Interviewer: The target is the Transcription regulator PadR N-terminal domain-containing protein from Ignavibacteria.

Target sequence: MKFLSRKEELILLTIWKLKNNAYGVTIREQIADSTGKYWSIGAVYDVLDRLVSKGYLYAESSQPTAERGGKSKRFYFLTKKGHNLLLEIKSLEESMWADLPSPLLKKS

Starting minibinder: GGEEEEQEEIERKLRDNIDNVEMIIDMFKLFAKGNLDRQKLGVELLEKNYRRLQRMLKKANPENRAKAEKLMREIAAYVAELRAGIAALEAQ

Folding the sequences together gives this model.
């Protein structure tokens, strides 16, 4: 099983939340909305490039349109490999969270 | 051999591309309905991938060629649905 850095996992989940509307600006905005942290655009692209190189993301450029201000955009999508990795990580985390006793969780 | 390894790489890249495009179609089907910008984006990206598959299948073995041709038919059908949806939304 492969592991992701926290930043890599956050980026993959962010792209999933963006519902096919993921490019540099929207990714950075969603991270800020979700976590309160403002990443530099360079930091976002560094993680995106690693995830594309690892086969967890697929990138595709869109033609300029008047609707997008005449600018081409590089959209990012989860690959099947990236999607399955997130599900495996979720399953592992659920297993590791199971059976953790804690008086702080308001349970007997 | 080098030729055998090169052909296997070509076939692997085609299978990966097919899997990625299938996932993209599924994601657009979930998210593009009723959204004009997403439907237009879907048309653009899927037509680009149709042309990419058309070029790639020329080097493919018969099994992967058939898979690519099936996916190309699926792309064409879904793009037609997207274009109909675009026309309906623009008529509102």
């Amino acid at each position: 099983m492969k592991f992701l850095s926290r930043k890599e996992e956050l980026i993959l989940l962010t792209i999933w939340k963006l519902k096919n509307n993921a490019y540099g600006v929207t990714i950075r905005e969603q991270i800020a909305d979700s976590t309160g942290k403002y990443w530099s655009i360079g930091a976002v692209y560094d993680v995106l490039d690693r995830l594309v190189s690892k086969g967890y993301l697929y990138a595709e450029s869109s033609q300029p349109t008047a609707e997008r201000g005449g600018k081409s955009k590089r959209f990012y999508f989860l690959t099947k490999k990236g999607h399955n990795l997130l599900l495996e990580i979720k399953s592992l985390e659920e297993s590791m969270w199971a059976d953790l006793p804690s008086p702080l969780l308001k349970k007997s | 051999g080098g030729e055998e390894e090169e052909q296997e790489e070509i076939e692997r890249k085609l299978r990966d591309n097919i899997d990625n495009v299938e996932m993209i179609i599924d994601m657009f089907k979930l998210f593009a309905k009723g959204n004009l910008d997403r439907q237009k984006l879907g048309v653009e990206l899927l037509e680009k991938n149709y042309r990419r598959l058309q070029r790639m299948l020329k080097k493919a073995n018969p099994e992967n060629r058939a898979k690519a041709e099936k996916l190309m038919r699926e792309i064409a059908a879904y793009v037609a649905e997207l274009r109909a949806g675009i026309a309906a939304l623009e008529a509102q």

All structures and outcomes here are computed predictions, not measurements.

What happens when the first round swaps binder Phe28 to Arg in helix 1 and Glu44 to Asp in helix 2?

Designer: The design ranks far worse, with no reliable placement on the target. Originally, Phe28 rests against target Asn20 and Phe77, while Glu44 hydrogen-bonds to target Ser62 and the Gln63 backbone and pairs with Arg68. Arg puts a charge where a ring was, and Asp has less reach, so either could be responsible.

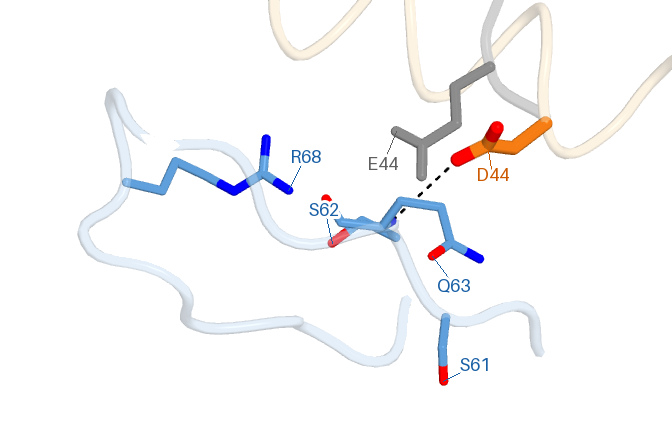
Binder Glu44 to Asp near target Ser62, Gln63 and Arg68, with the old side chain gray, the new one orange and target residues blue. The close-ups each come from a single predicted structure, whose polar contacts are dashed; the text follows the consensus of the predictions, so the two can differ.

Interviewer: Back on the starting binder, what about Leu45 to His in helix 2?

Designer: It is predicted to bind far more weakly, and its pose is uncertain. Leu45 lies against target Glu60 and Phe77, and a polar ring may cover that surface poorly.

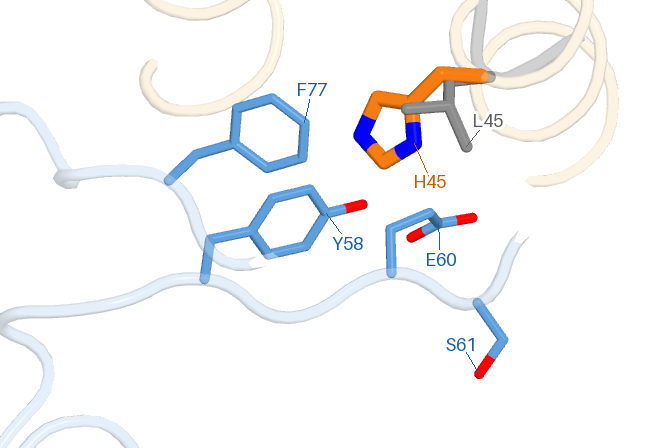
Binder Leu45 to His, overlaid on the earlier pose, near target Tyr58, Glu60 and Phe77.

Interviewer: And binder Phe28 to Asn with Phe31 to Tyr, both in helix 1?

Designer: The predicted effect is negative, and no dependable complex emerges. Phe31 originally touches target Lys19. Tyr keeps a ring there, so I suspect the loss of the ring at 28, though this round cannot separate the swaps.

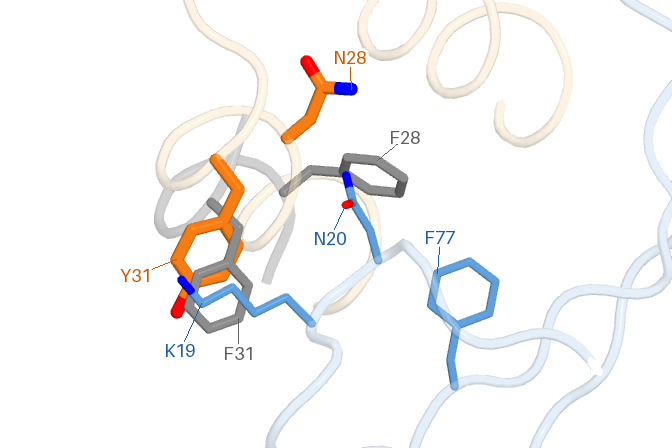
Binder Phe28 to Asn and Phe31 to Tyr, with target Lys19, Asn20 and Phe77.

Interviewer: How does binder Arg38 to Gln, in helix 2, fare?

Designer: It ranks better and becomes the running best. Arg touches target Asn20 and Asn21, hydrogen-bonding to the latter, whereas Gln bonds to Asn20. A neutral amide can both donate and accept hydrogen bonds, which may suit this polar loop.

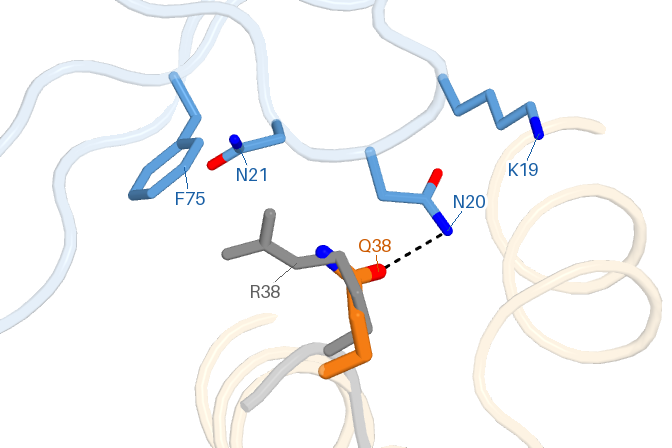
Binder Arg38 to Gln beside target Lys19, Asn20 and Asn21.

Interviewer: What does binder Ile24 to Leu do in helix 1?

Designer: The modelled interaction gets stronger, so Leu24 is carried forward. Ile touches target Tyr58 and Phe77, Leu only Phe77. Binder Phe28 also leaves that ring, and binder Asn49 and Arg52 lose their hydrogen bonds to target Tyr58. These losses don't explain the gain, though Leu's greater preference for helices might.

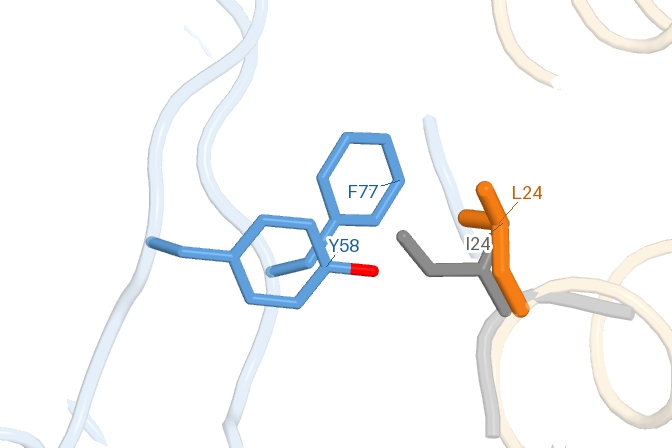
Binder Ile24 to Leu with target Tyr58 and Phe77.

Interviewer: Suppose the binder takes Met23 to Asp in helix 1, plus Glu44 to Gln?

Designer: That pair ranks worse. Position 23 leaves target His83 for Lys80, bonding to its backbone. Gln44 keeps the bond to the target's Gln63 backbone but loses Ser62. Either loss could matter, even though binder Met27 gains contact with target Lys19 and binder Lys48 forms a salt bridge with target Glu60.

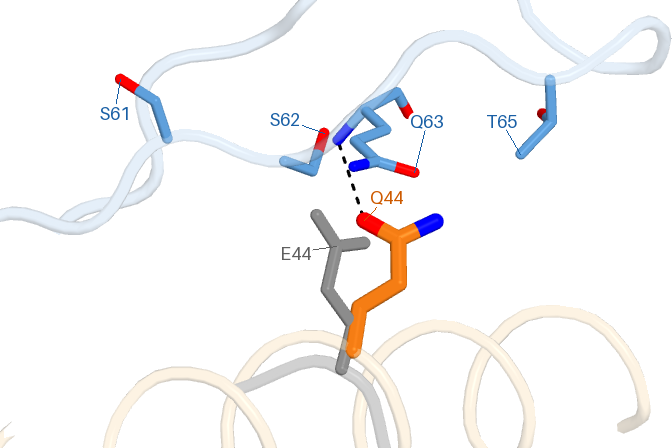
Binder Glu44 to Gln near target Ser62 and Gln63.

Interviewer: What about binder Phe28 to Met?

Designer: Predicted binding is far weaker. Met only grazes target Asn20, where Phe sits snugly. Hydrogen bonds also vanish from the binder's Met27 backbone to target Asn20, and from binder Asn49 to target Glu60. The rigid ring may brace the wider interface in a way a flexible chain cannot.

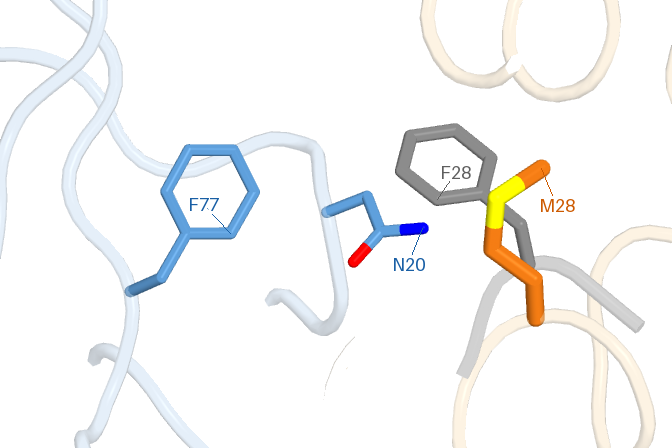
Binder Phe28 to Met with target Asn20 and Phe77.

Interviewer: And binder Met23 to Val together with Gln38 to Arg?

Designer: The ranking is about the same, so neither is kept. Val touches target Lys80 as well as His83. Arg trades the bond to target Asn20 for one to the Lys19 backbone, and binder Met27 loses its backbone bond too. Since Gln outranks Arg earlier, Val may be compensating, but it isn't tested alone.

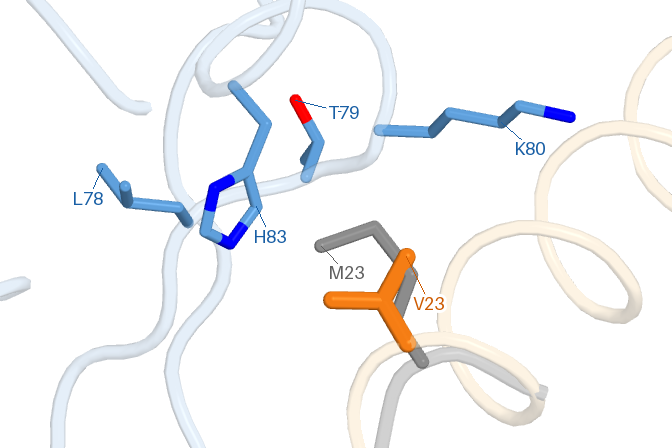
Binder Met23 to Val near target Lys80 and His83.

Interviewer: Where does binder Leu45 to Gln land?

Designer: It ranks worse. Gln still lies against target Glu60 and Phe77 and adds a hydrogen bond to the Ser61 backbone. Binder Gln38 and Lys48 gain contacts, while binder Asn49 loses its bond to target Glu60. Burying an amide may cost more than the new contacts repay.

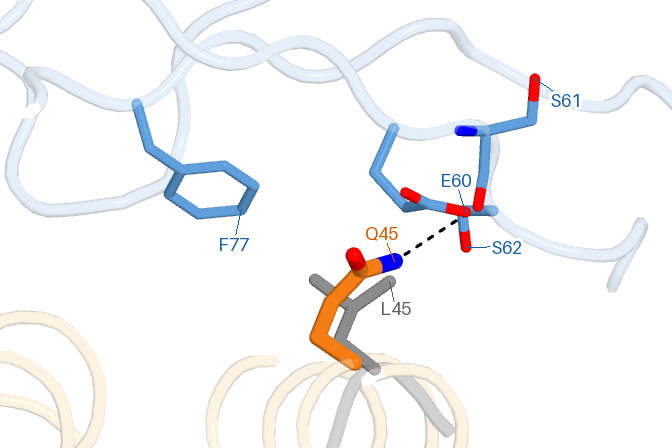
Binder Leu45 to Gln with target Glu60, Ser61 and Phe77.

Interviewer: What follows from binder Gln38 to Glu?

Designer: The modelled interaction gets much weaker, leaving no trustworthy pose. Glu has nearly the same shape, but it is charged and lacks the amide's donor, which the bond to target Asn20 may need. Both Gln and Arg can donate.

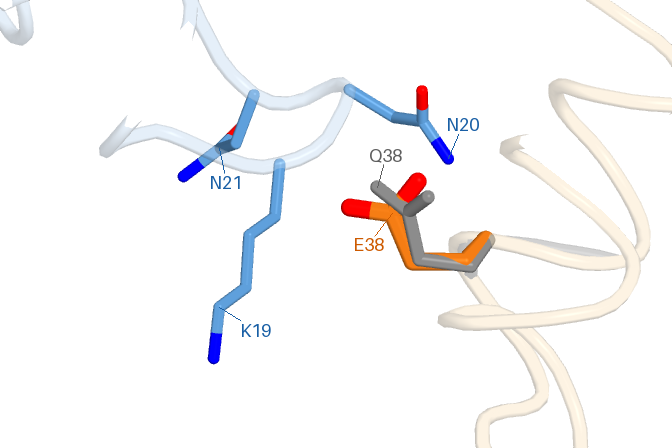
Binder Gln38 to Glu, overlaid on the earlier pose, near target Lys19, Asn20 and Asn21.

Interviewer: How about Asp19 to Gln and Phe31 to Tyr in the binder's first helix?

Designer: This design is predicted to bind more tightly, and both swaps join the running best. Asp19 rests on target Lys80, which Gln hardly reaches, while Tyr31 lies against target Lys19 as Phe does. The contacts reveal neither why this helps nor which swap matters.

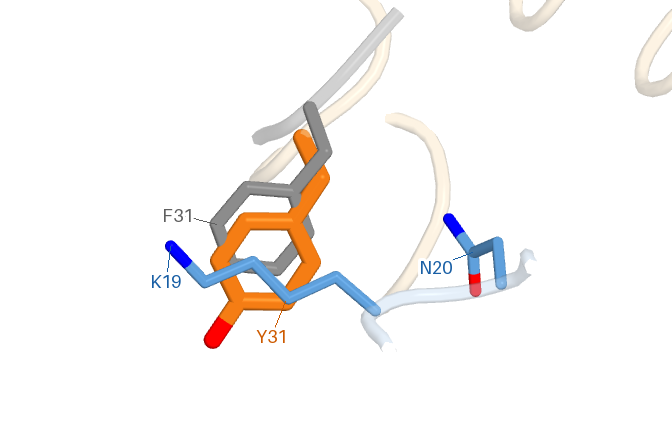
Binder Phe31 to Tyr beside target Lys19 and Asn20.

Interviewer: And binder Leu45 to Phe?

Designer: Predicted binding hardly changes, so Leu stays. The ring keeps target Glu60 and Phe77 and also reaches Ser61, Ser62 and Phe75. Binder Asp37 and Gln38 gain polar contacts, but binder Glu44 loses its bond to target Ser62. There seems to be room for a larger nonpolar group, with no net benefit.

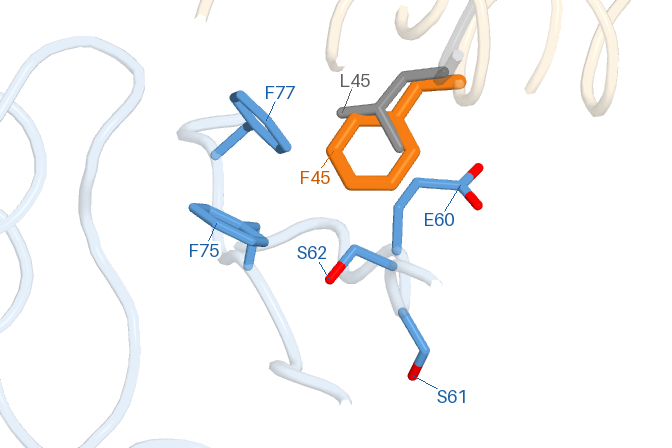
Binder Leu45 to Phe among target Glu60, Ser61, Ser62, Phe75 and Phe77.

Interviewer: What does binder Leu24 to Asp do?

Designer: The predicted effect is strongly negative, and the binder has no convincing placement. Leu24 covers target Phe77, and a carboxylate there would probably have to shed water with no partner to compensate.

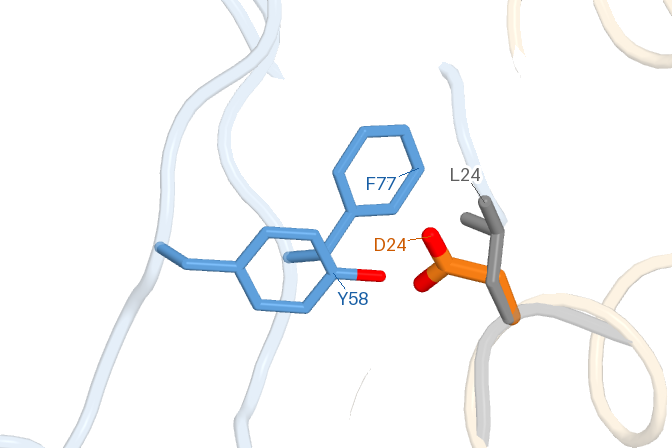
Binder Leu24 to Asp, overlaid on the earlier pose, with target Tyr58 and Phe77.

Interviewer: How does binder Phe28 to Tyr compare?

Designer: It ranks worse. In the running best, Phe28 again touches both target Asn20 and Phe77, but Tyr keeps only Asn20. The added hydroxyl may force the ring to shift.

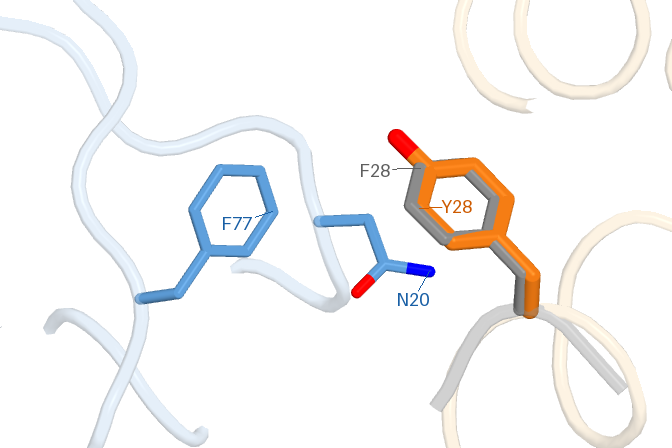
Binder Phe28 to Tyr with target Asn20 and Phe77.

Interviewer: What about Tyr78 to Phe in the binder's third helix?

Designer: The predicted effect is neutral, and Tyr stays. Neither residue makes lasting contact with the target, which probably explains why the hydroxyl matters so little.

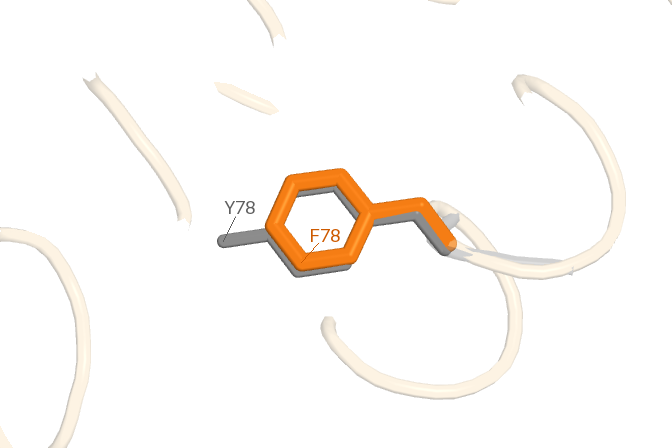
Binder Tyr78 to Phe, with no target residue close enough to draw.

Interviewer: And binder Leu24 to Met?

Designer: It ranks about level and isn't adopted. Met touches target Tyr58 as well as Phe77, and binder Gln38 gains a bond to the target's Lys19 backbone. Like Leu, Met is nonpolar and comfortable in a helix, which may make it an even trade.

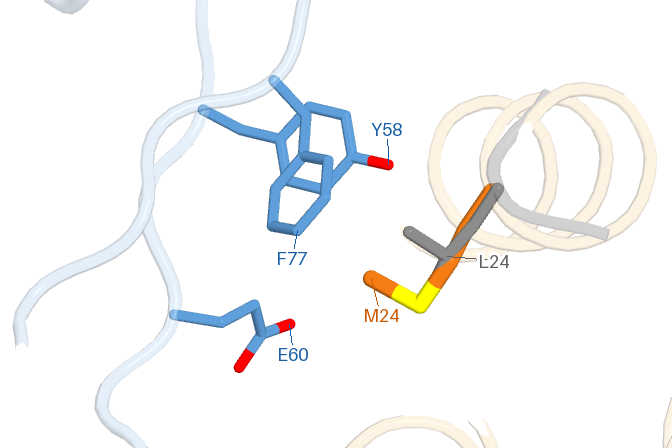
Binder Leu24 to Met near target Tyr58 and Phe77.

Interviewer: What if binder Phe28 to Tyr comes with Glu74 to Asp in helix 3?

Designer: The modelled interaction weakens. Tyr28 again keeps target Asn20 and loses Phe77, while binder position 74 has no persistent contact either way. Tyr28 ranks worse on its own, so it is the likely cause.

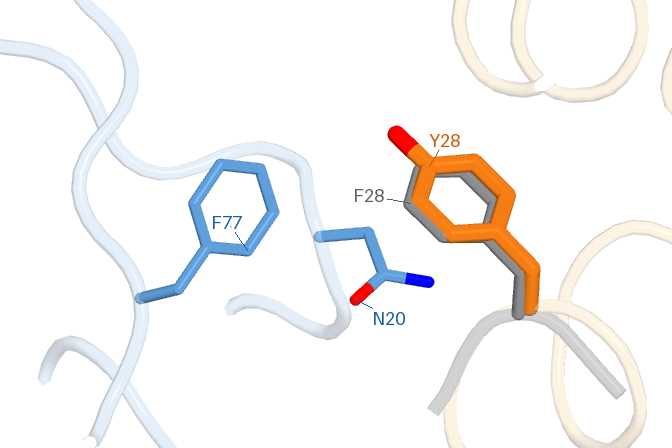
Binder Phe28 to Tyr beside target Asn20 and Phe77.

Interviewer: And binder Gln19 to Asp with Leu45 to Phe?

Designer: Predicted binding is essentially unchanged, and the running best stands. Asp19 returns to target Lys80, which also gains a salt bridge from binder Glu22. Phe45 spreads over the target's strands as before, and binder Glu44 again loses its bond to target Ser62. Since Phe45 alone is neutral, the choice of Asp or Gln at 19 seems to matter little here.

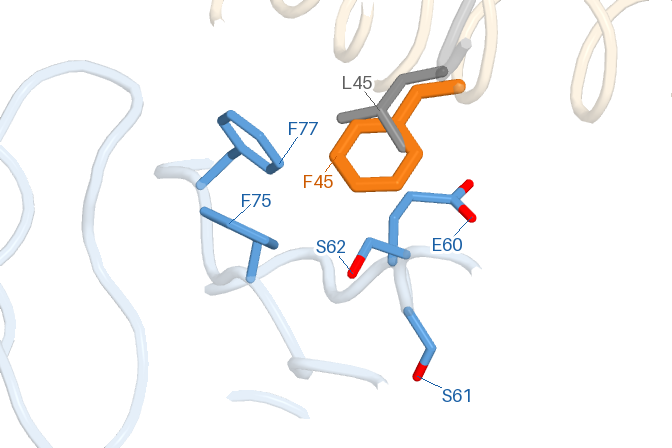
Binder Leu45 to Phe with target Glu60, Ser62, Phe75 and Phe77.

Interviewer: Which design is best overall?

Designer: The binder carrying Asp19 to Gln, Ile24 to Leu, Phe31 to Tyr and Arg38 to Gln. It ranks far better than the start, and its interface is predicted with confidence.

Final sequence: GGEEEEQEEIERKLRDNIQNVEMLIDMFKLYAKGNLDQQKLGVELLEKNYRRLQRMLKKANPENRAKAEKLMREIAAYVAELRAGIAALEAQ

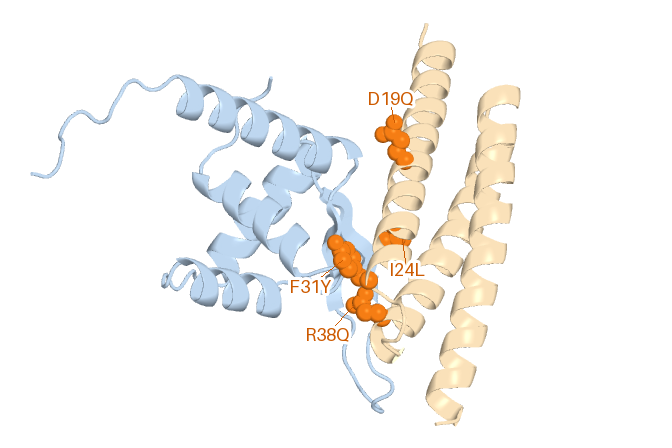
The final complex, with the target pale blue, the binder pale orange and side chains that differ from the start as orange spheres.

Interviewer: So what does this target want from a binder?

Designer: The predictions favor a nonpolar cluster around target Phe77, supplied by binder positions 24, 28 and 45. Position 28 is the strictest, with Phe outranking even Tyr and Met. Leu or Met suits 24, and Leu or Phe suits 45.

Around that cluster, they favor binder Gln38 bonding to target Asn20, and a ring at binder 31 against target Lys19, with Tyr supported only as part of a pair. The best model also keeps binder Met23 on target His83, binder Leu41 on target Phe75, binder Glu44 at target Ser62 and Gln63, and binder Asn49 and Arg52 at target Glu60, though no round isolates their contributions.

The predictions disfavor acidic side chains at binder 24 and 38, polar ones at 45, and replacing Phe28. Extra contacts alone are no reason to expect tighter binding.